# Antibody variants against a Xanthomonadaceae transcriptional antiterminator

The target was a transcriptional antiterminator from Xanthomonadaceae: MSRPYVPINCEFHDVLETVAVQRRTVPMVIEEDGSEHALHARIVDITAHDGVETMRLDDGRIVRLDAIVSVDGVHRDAFPPTCEISSL

The starting antibody Fv, with heavy (HC) and light (LC) chains each numbered sequentially: VH: EVQLVQSGAEVKKPGESLKISCKGSGYTSKFDRVGWVRQMPGKGLEWMGIINPYIGFTRYSPSFQGQVTISADKSISTAYLQWSSLKASDTAMYYCARNDFSLETNKNTSYWGQGTLVTVSS VL: QSVLTQPPSVSGAPGQRVTISCTGSSSNIGAGNSVHWYQQLPGTAPKLLIYGNNKRPSGVPDRFSGSKSGTSASLAITGLQSEDEADYYCQSRDSSLRISVFGGGTKLTVL

Computed backbone of the complex, before any changes:
């Protein structure tokens, strides 16, 4: 059973949006099945379906945003994970 | 202590341009994510968009995309909301705001400007 | 039309309990996004009342409480006082639109 999706911090989401708009191929680390995987990719699109936010990479991968460890050297856990307050 | 101070009330005619400001002070951290909120007379709050000048990111509500420009000058801790051509329907109170997390209290709080009343009439 | 739906008004007598509902969808509250509540006293800027569904900022008394279930949220005010007469707004993030959204607001009248 896959884990429930946990929305990410809005400021980290802003970073992902910025990288996507800039159309750059950047280093990233993602979590899959308890293991971290380093790769280089371009974020093609960021979408949500049934409340689960994902990014689509230029190699075709679909990655849940809560499975991101880092993008372009920016770490998800550098942002408070609590309560999504920065949404305003 | 943190404060957001907005520019003064404006009385304008349709077709005129306008840029209003929101200056932050007293931050213990960097001046970052600031949202703009519209409140038309007798109506509710409408989220217009945000700017994060530290990373160069802006996002608009679809209702405001292409209708206004949100910008900032981080060197003076100031965010801006701008119209190139005002309409009578732009008559409203405009607030800037941010929510912040206090490591000291482990609780969140919000900071709101006092509002800028914009009146657009012939 | 607000993305989040609130009743336009509610009323209660001093000392009583009132609740204010906030109904969203699977793209916002139902996506696991937190609900925040703001109080706007007449002639003033809004202030944060509840964040993260059920947490209070410093200075907000515990007679204000929030809850979330499914696609909806609720603000409860117990021990109602005349100074609670204000407009109340819920807010959440919409993950599909990738924006913040407010409810339409609820005017609380203390009778």
């Amino acid at each position: 059973m896959s884990r429930p999706y946990v929305p990410i911090n809005c400021e980290f989401h802003d970073v992902l949006e910025t990288v996507a708009v800039q159309r750059r191929t950047v280093p990233m680390v993602i979590e899959e099945d308890g293991s971290e995987h380093a790769l280089h990719a371009r974020i093609v699109d960021i979408t949500a379906h049934d409340g689960v936010e994902t990014m689509r990479l230029d190699d075709g991968r679909i990655v849940r945003l809560d499975a991101i460890v880092s993008v372009d050297g920016v770490h998800r856990d550098a942002f408070p994970p609590t309560c999504e307050i920065s949404s305003l | 202590e943190v404060q957001l101070v907005q520019s003064g009330a404006e009385v304008k005619k349709p077709g005129e341009s306008l840029k209003i400001s929101c200056k932050g002070s007293g931050y213990t951290s960097k001046f970052d994510r600031v949202g703009w909120v519209r409140q038309m007379p007798g109506k509710g709050l409408e989220w217009m968009g945000i700017i994060n000048p530290y990373i160069g990111f802006t996002r608009y509500s679809p209702s405001f995309q292409g209708q206004v420009t949100i910008s900032a000058d981080k060197s003076i801790s100031t965010a801006y909301l701008q119209w190139s051509s005002l309409k009578a329907s732009d008559t409203a109170m405009y607030y800037c705001a941010r929510n912040d997390f206090s490591l000291e209290t482990n609780k969140n709080t919000s900071y709101w400007g006092q509002g800028t009343l914009v009146t657009v009439s012939s | 039309q607000s993305v989040l739906t609130q009743p336009p008004s509610v009323s209660g007598a001093p000392g009583q309990r009132v609740t204010i509902s906030c109904t969203g969808s699977s793209s916002n509250i139902g996506a696991g996004n937190s609900v925040h509540w703001y109080q706007q006293l007449p002639g003033t800027a809004p202030k944060l009342l509840i964040y993260g569904n059920n947490k209070r900022p410093s200075g907000v008394p515990d007679r204000f409480s929030g809850s979330k279930s499914g696609t909806s949220a609720s603000l409860a005010i117990t021990g109602l006082q005349s100074e609670d007469e204000a407009d109340y707004y819920c807010q959440s993030r919409d993950s599909s639109l990738r924006i913040s959204v407010f409810g339409g607001g609820t005017k609380l009248t203390v009778l």

All structures were computer models, and effects on binding were predicted from them rather than measured.

## The target's D14 helix and C-terminal tail

The first step substituted I to L at HC position 55, where isoleucine lay against the target's helical D14 and V15. The variant was predicted to bind better and became the template. Leucine kept the same partners, while LC N33 gained contact with target P7 and LC H36 with target S86. Branching farther from the backbone may have let it fit the helix more comfortably.

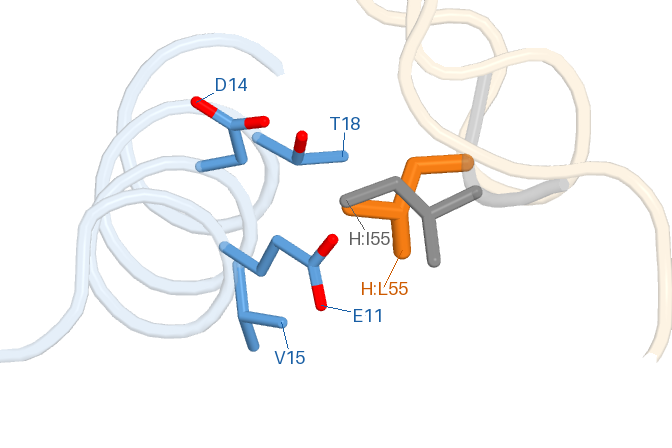
I to L at HC position 55, with the old side chain gray, the new one orange, and target E11, D14, V15 and T18 blue. Here and below, any dashes link polar atoms that lie close in one sampled model; the text counts only contacts that most of the models share.

Next came G to W at LC position 52, a CDR-L2 glycine that only grazed target C83 and E84. This was predicted to be very harmful, and glycine stayed. Tryptophan reached target T82, but LC Y51 lost its contact with target E84, suggesting that the large ring disturbed the fit around it.

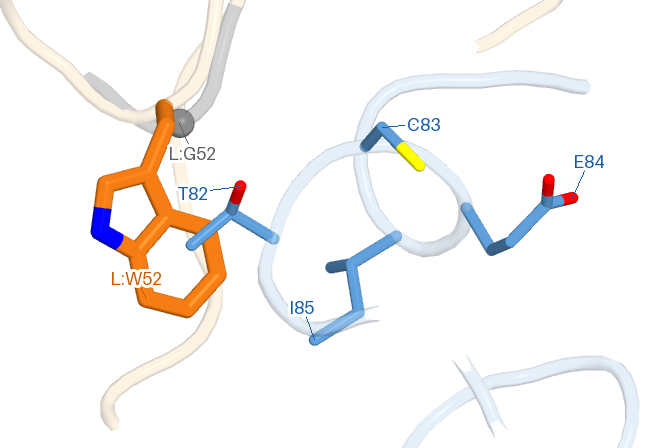
G to W at LC position 52, beside target T82, C83, E84 and I85.

In CDR-H3, N to Q at HC position 99 was paired with N to Q at HC position 108. The former asparagine hydrogen-bonded to target S86, including its backbone, and the latter to the backbone of target E84. The pair was predicted to be harmless but was not adopted. The longer glutamines merely brushed target S87 and E84, respectively; the contacts did not explain why losing the hydrogen bonds cost so little.

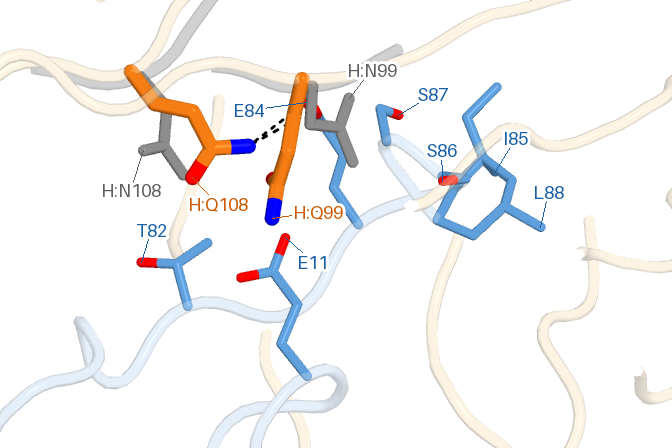
N to Q at HC positions 99 and 108, with target E84 through L88.

The substitution K to H at LC position 55 removed a lysine that rested on target E84 and formed a salt bridge with it. Predicted binding was about the same, so the template stood. Histidine hardly reached E84, but contacts appeared between HC R33 and target S87, HC F101 and target I85, and LC Y38 and target L88. These may have offset the lost charge pair.

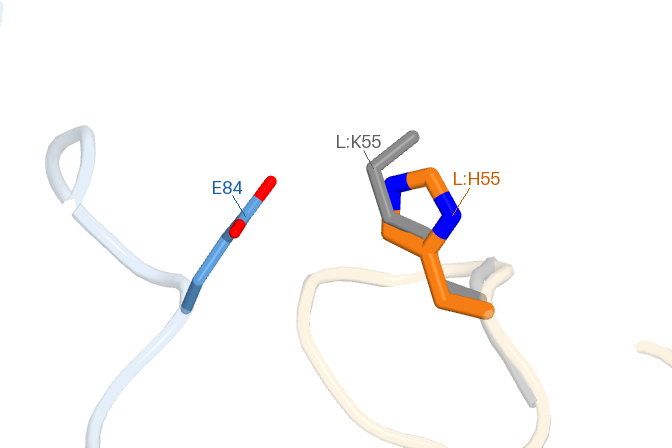
K to H at LC position 55, next to target E84.

## Around target P7, E53 and the D14 helix

One step combined K to I at HC position 30 with S to R at LC position 95. The lysine had no lasting target contact, while the serine sat against E53 on a target strand. This variant was predicted to bind much worse and was dropped. Arginine formed a salt bridge with E53 and the HC gained some contacts, but the HC N52 hydrogen bond to target D14 vanished, as did LC contacts with target P7 and G51. The interface may have shifted, though neither substitution was isolated.

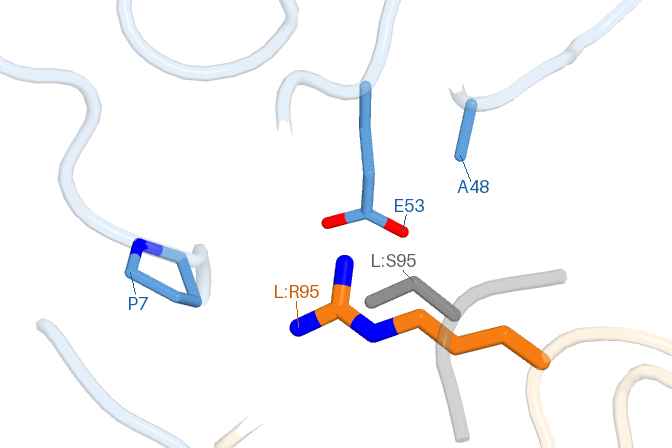
S to R at LC position 95, with target P7, A48 and E53.

L to I at HC position 55 was then tried with N to Q at LC position 33. The leucine touched target D14 and V15, and the asparagine touched target P7. Together the substitutions were predicted to be harmful, and neither was kept. Both new residues retained those partners, but HC N52 lost its hydrogen bond to target D14, perhaps through a small change in how CDR-H2 sat.

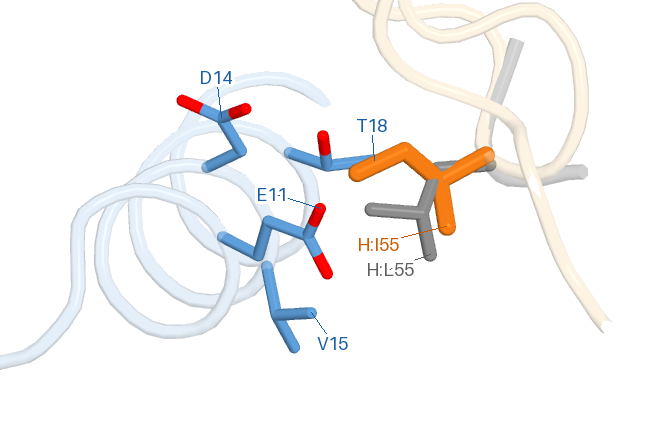
L to I at HC position 55, against target E11, D14, V15 and T18.

In CDR-L3, R to W at LC position 93 replaced an arginine that hydrogen-bonded to target H13 and made a salt bridge with target E53. The variant was predicted to bind far worse and was set aside. It could not be placed reliably on the target, so its contacts were unknown. Losing the positive charge opposite E53 was a plausible cause.

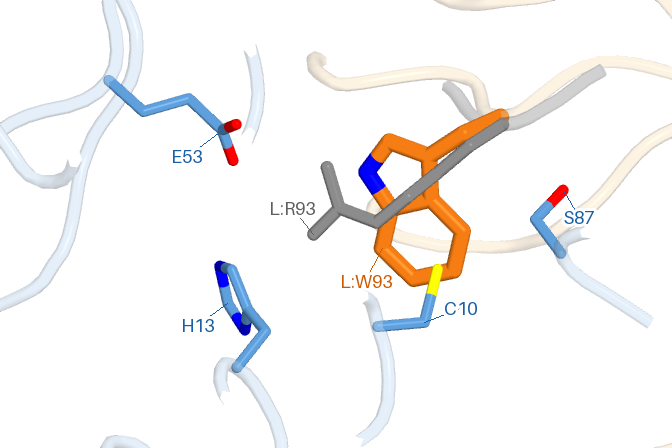
R to W at LC position 93, overlaid on the template's pose near target H13 and E53.

Nearby, S to Y at LC position 95 changed only the serine lying against target E53. This was predicted to be very harmful, leaving the template unchanged. No dependable binding arrangement emerged. Taken with the earlier variant carrying arginine here, the result suggested little room for a large side chain.

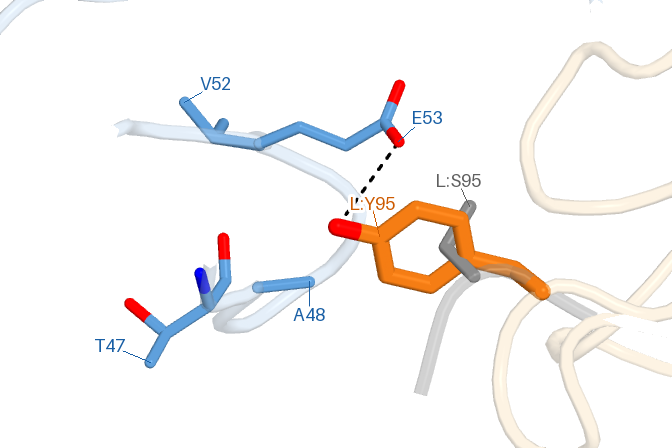
S to Y at LC position 95, with target T47, A48, V52 and E53.

The following step made R to S at HC position 33 and N to D at LC position 33. The arginine lay along target E11 and D14, forming a salt bridge with D14; the asparagine met target P7. Much worse binding was predicted, and both were discarded. The model of the complex was too uncertain to give contacts. Removing a positive charge and adding a negative one probably suited this acidic surface poorly, although their shares could not be separated.

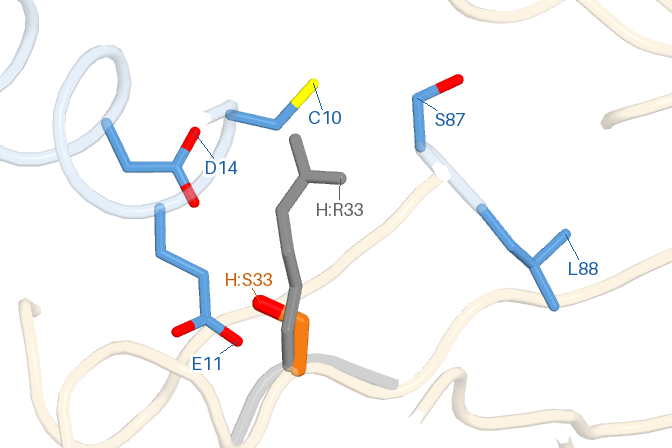
R to S at HC position 33, overlaid on the template's pose near target C10, E11 and D14.

## The E11 region and the H13 to E17 face

F to Y at HC position 101 came with Y to K at LC position 51. The CDR-H3 phenylalanine contacted target P80, and the framework tyrosine contacted target E84. Predicted to bind better, this variant became the template. HC Y101 lay against target E11 and I85, while LC K51 only skimmed E84 and I85. HC R33 also reached target C10, and HC N108 lost its hydrogen bond to the E84 backbone. A hydroxyl near E11 and a positive charge near E84 were both plausible contributors.

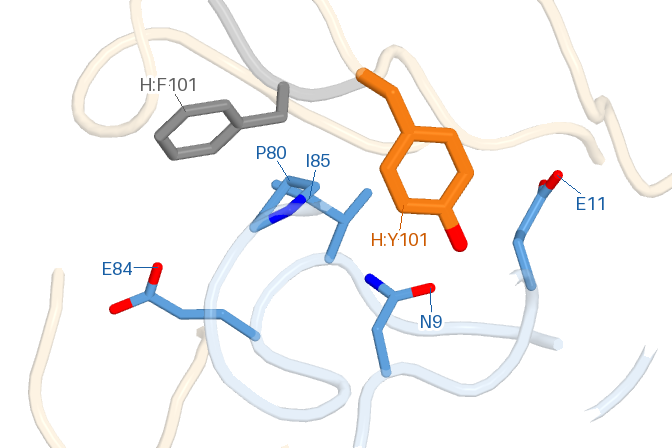
F to Y at HC position 101, among target E11, P80, E84 and I85.

With R to K at LC position 93, the partner of target H13 and E53 changed shape but stayed positive. The substitution was predicted to be very harmful and was not retained. The variant had no trustworthy placement on the target. Charge alone therefore seemed insufficient: arginine's longer reach and flat guanidinium group may have been needed to engage H13 and E53 together.

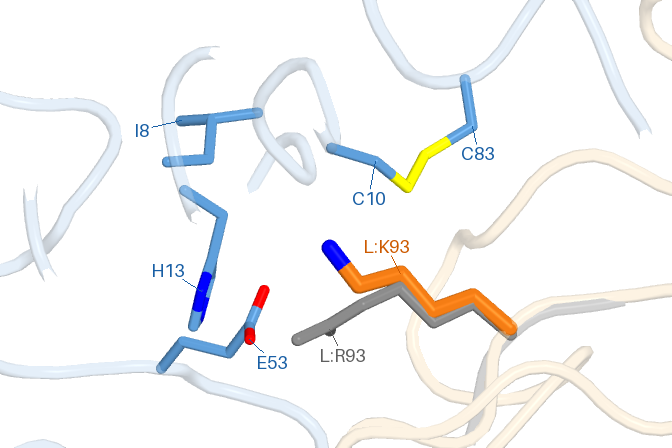
R to K at LC position 93, superimposed on the template's pose with target C10, H13 and E53.

L to I at HC position 55 was next made alone, again at the contact with target D14 and V15. It was predicted to bind worse, so leucine remained. Isoleucine touched the same residues, but HC R33 lost a hydrogen bond to the target L88 backbone and LC N33 parted from target P7. This agreed with the first step and pointed to side-chain shape, since the two residues are isomers.

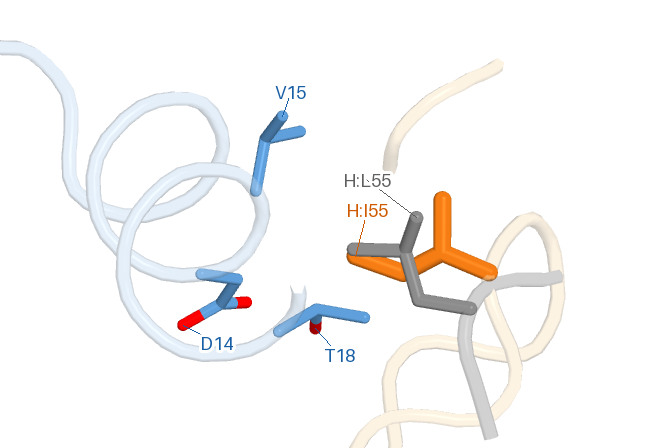
L to I at HC position 55, beside target D14, V15 and T18.

In CDR-H1, F to Y at HC position 31 altered a ring that covered the hydrophobic target residues V15, V74 and F79. The substitution was predicted to be helpful and entered the template. Tyrosine preserved those contacts and added target E11, although HC N99 lost touch with target I85. The ring likely continued to bury the nonpolar patch while its hydroxyl suited the polar edge.

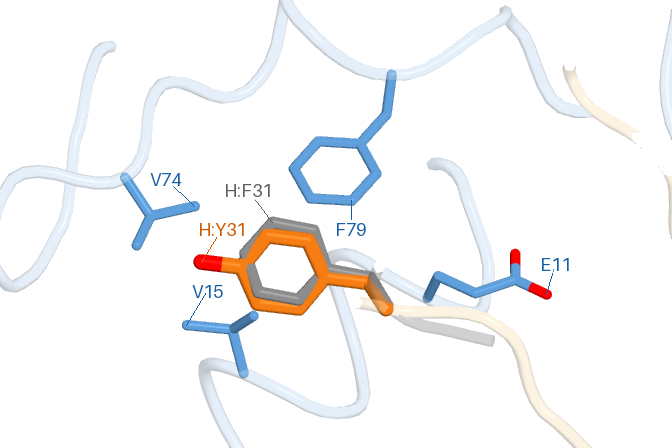
F to Y at HC position 31, with target E11, V15, V74 and F79.

R to Y at LC position 98 exchanged an arginine that lay against target E17, paired with its charge and hydrogen-bonded to the target I46 backbone. Worse binding was predicted, and arginine was retained. Tyrosine instead met target H13 and hydrogen-bonded to the A48 backbone. LC R93 lost its bond to H13, and LC S95 its contact with target E53. The new interactions apparently did not repay the missing salt bridge and the disturbed neighbors.

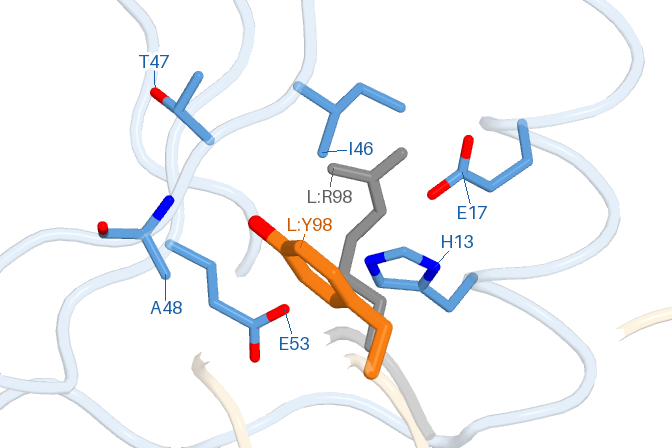
R to Y at LC position 98, near target H13, E17, I46 and A48.

## CDR-H3 and the surrounding loops

L to E at HC position 103 put a charge where leucine had made no persistent target contact. It was predicted to be harmless, with no clear gain, and the template kept leucine. Glutamate likewise found no steady partner, probably explaining the tolerance, though HC N99 gained a hydrogen bond to target S86.

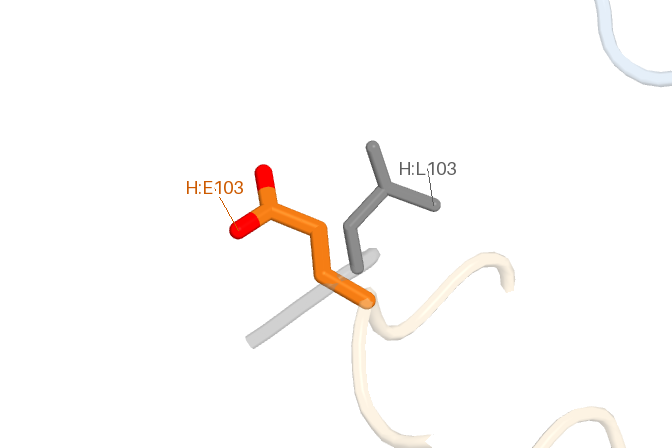
L to E at HC position 103, with no target residue near enough to be shown.

Another step joined F to K at HC position 57 with K to R at LC position 55. The phenylalanine rested across target D14 and E17, while the lysine by then only grazed target C83 and E84. The pair was predicted to be very harmful and was rejected. No reliable complex was obtained. Loss of the ring against the helix seemed the likelier cause, since LC position 55 had tolerated histidine, but neither substitution was tested alone.

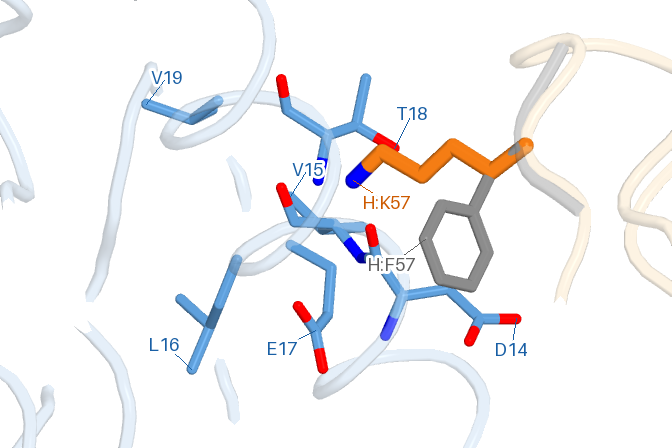
F to K at HC position 57, overlaid on the template's pose along target D14 through V19.

Y to M at HC position 101 was combined with R to N at LC position 93. The tyrosine hydrogen-bonded to target E11 and touched E11, P80 and I85; the arginine linked target H13 and E53. This variant was predicted to bind far worse and was not carried forward. Its position on the target was uncertain. Short, neutral asparagine could have accounted for that, given the other results at LC position 93, so methionine's effect remained unknown.

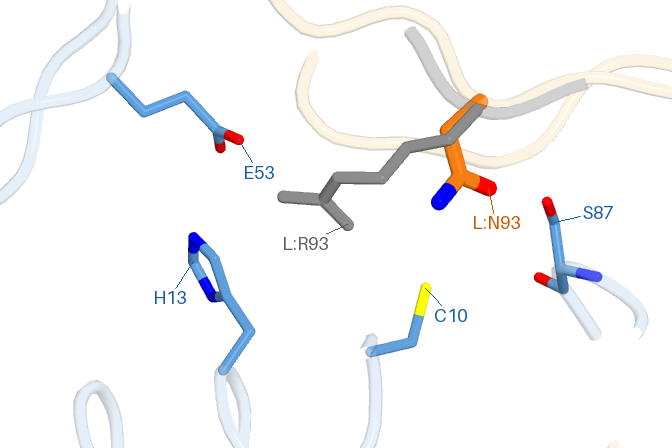
R to N at LC position 93, superimposed on the template's pose near target H13 and E53.

A to K at HC position 97, where alanine touched the target's terminal L88, accompanied R to V at LC position 93, the partner of target H13 and E53. The combination was predicted to be very harmful, and the template was kept. The modelled complex was again unreliable. Valine could not supply arginine's polar bonds, and lysine may have crowded L88, but these effects were not separated.

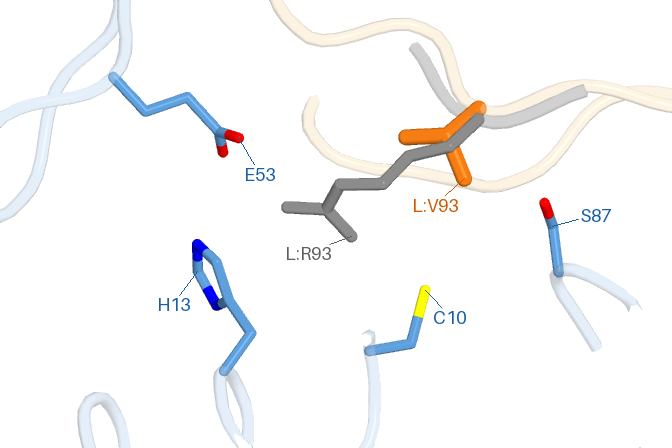
R to V at LC position 93, overlaid on the template's pose with target C10, H13, E53 and S87.

## The whole interface

The best design overall was: VH: EVQLVQSGAEVKKPGESLKISCKGSGYTSKYDRVGWVRQMPGKGLEWMGIINPYLGFTRYSPSFQGQVTISADKSISTAYLQWSSLKASDTAMYYCARNDYSLETNKNTSYWGQGTLVTVSS VL: QSVLTQPPSVSGAPGQRVTISCTGSSSNIGAGNSVHWYQQLPGTAPKLLIKGNNKRPSGVPDRFSGSKSGTSASLAITGLQSEDEADYYCQSRDSSLRISVFGGGTKLTVL

It carried F to Y at HC position 31, I to L at HC position 55, F to Y at HC position 101 and Y to K at LC position 51. It was predicted to bind far better than the starting design, and its interface was modelled with confidence.

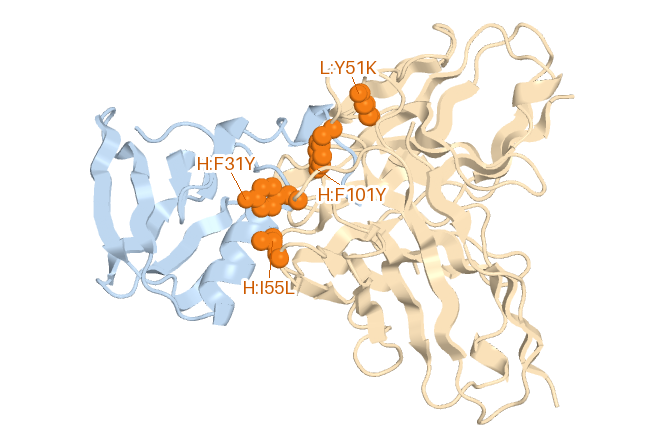
The final complex, with the target pale blue, the binder pale orange and side chains that differ from the start as orange spheres.

The predictions favored arginines facing the target's acidic residues: LC R93 at E53 and H13, LC R98 and HC R59 at E17, and HC R33 at D14. Support was strongest for LC R93, where even lysine did not serve; HC R33 was changed only in a pair, and HC R59 was never varied. Along the target's D14 helix, the preferred designs had leucine at HC position 55, phenylalanine at HC position 57, and tyrosines reaching E11 from HC positions 31 and 101, with only the former tyrosine's benefit isolated.

HC A97, HC N99, LC S34 and LC H36 held the target's tail in the final model, although some polar contacts with that stretch could be lost at little predicted cost. The predictions argued against bulky side chains at LC positions 52 and 95, isoleucine at HC position 55, and giving up the arginine salt bridges.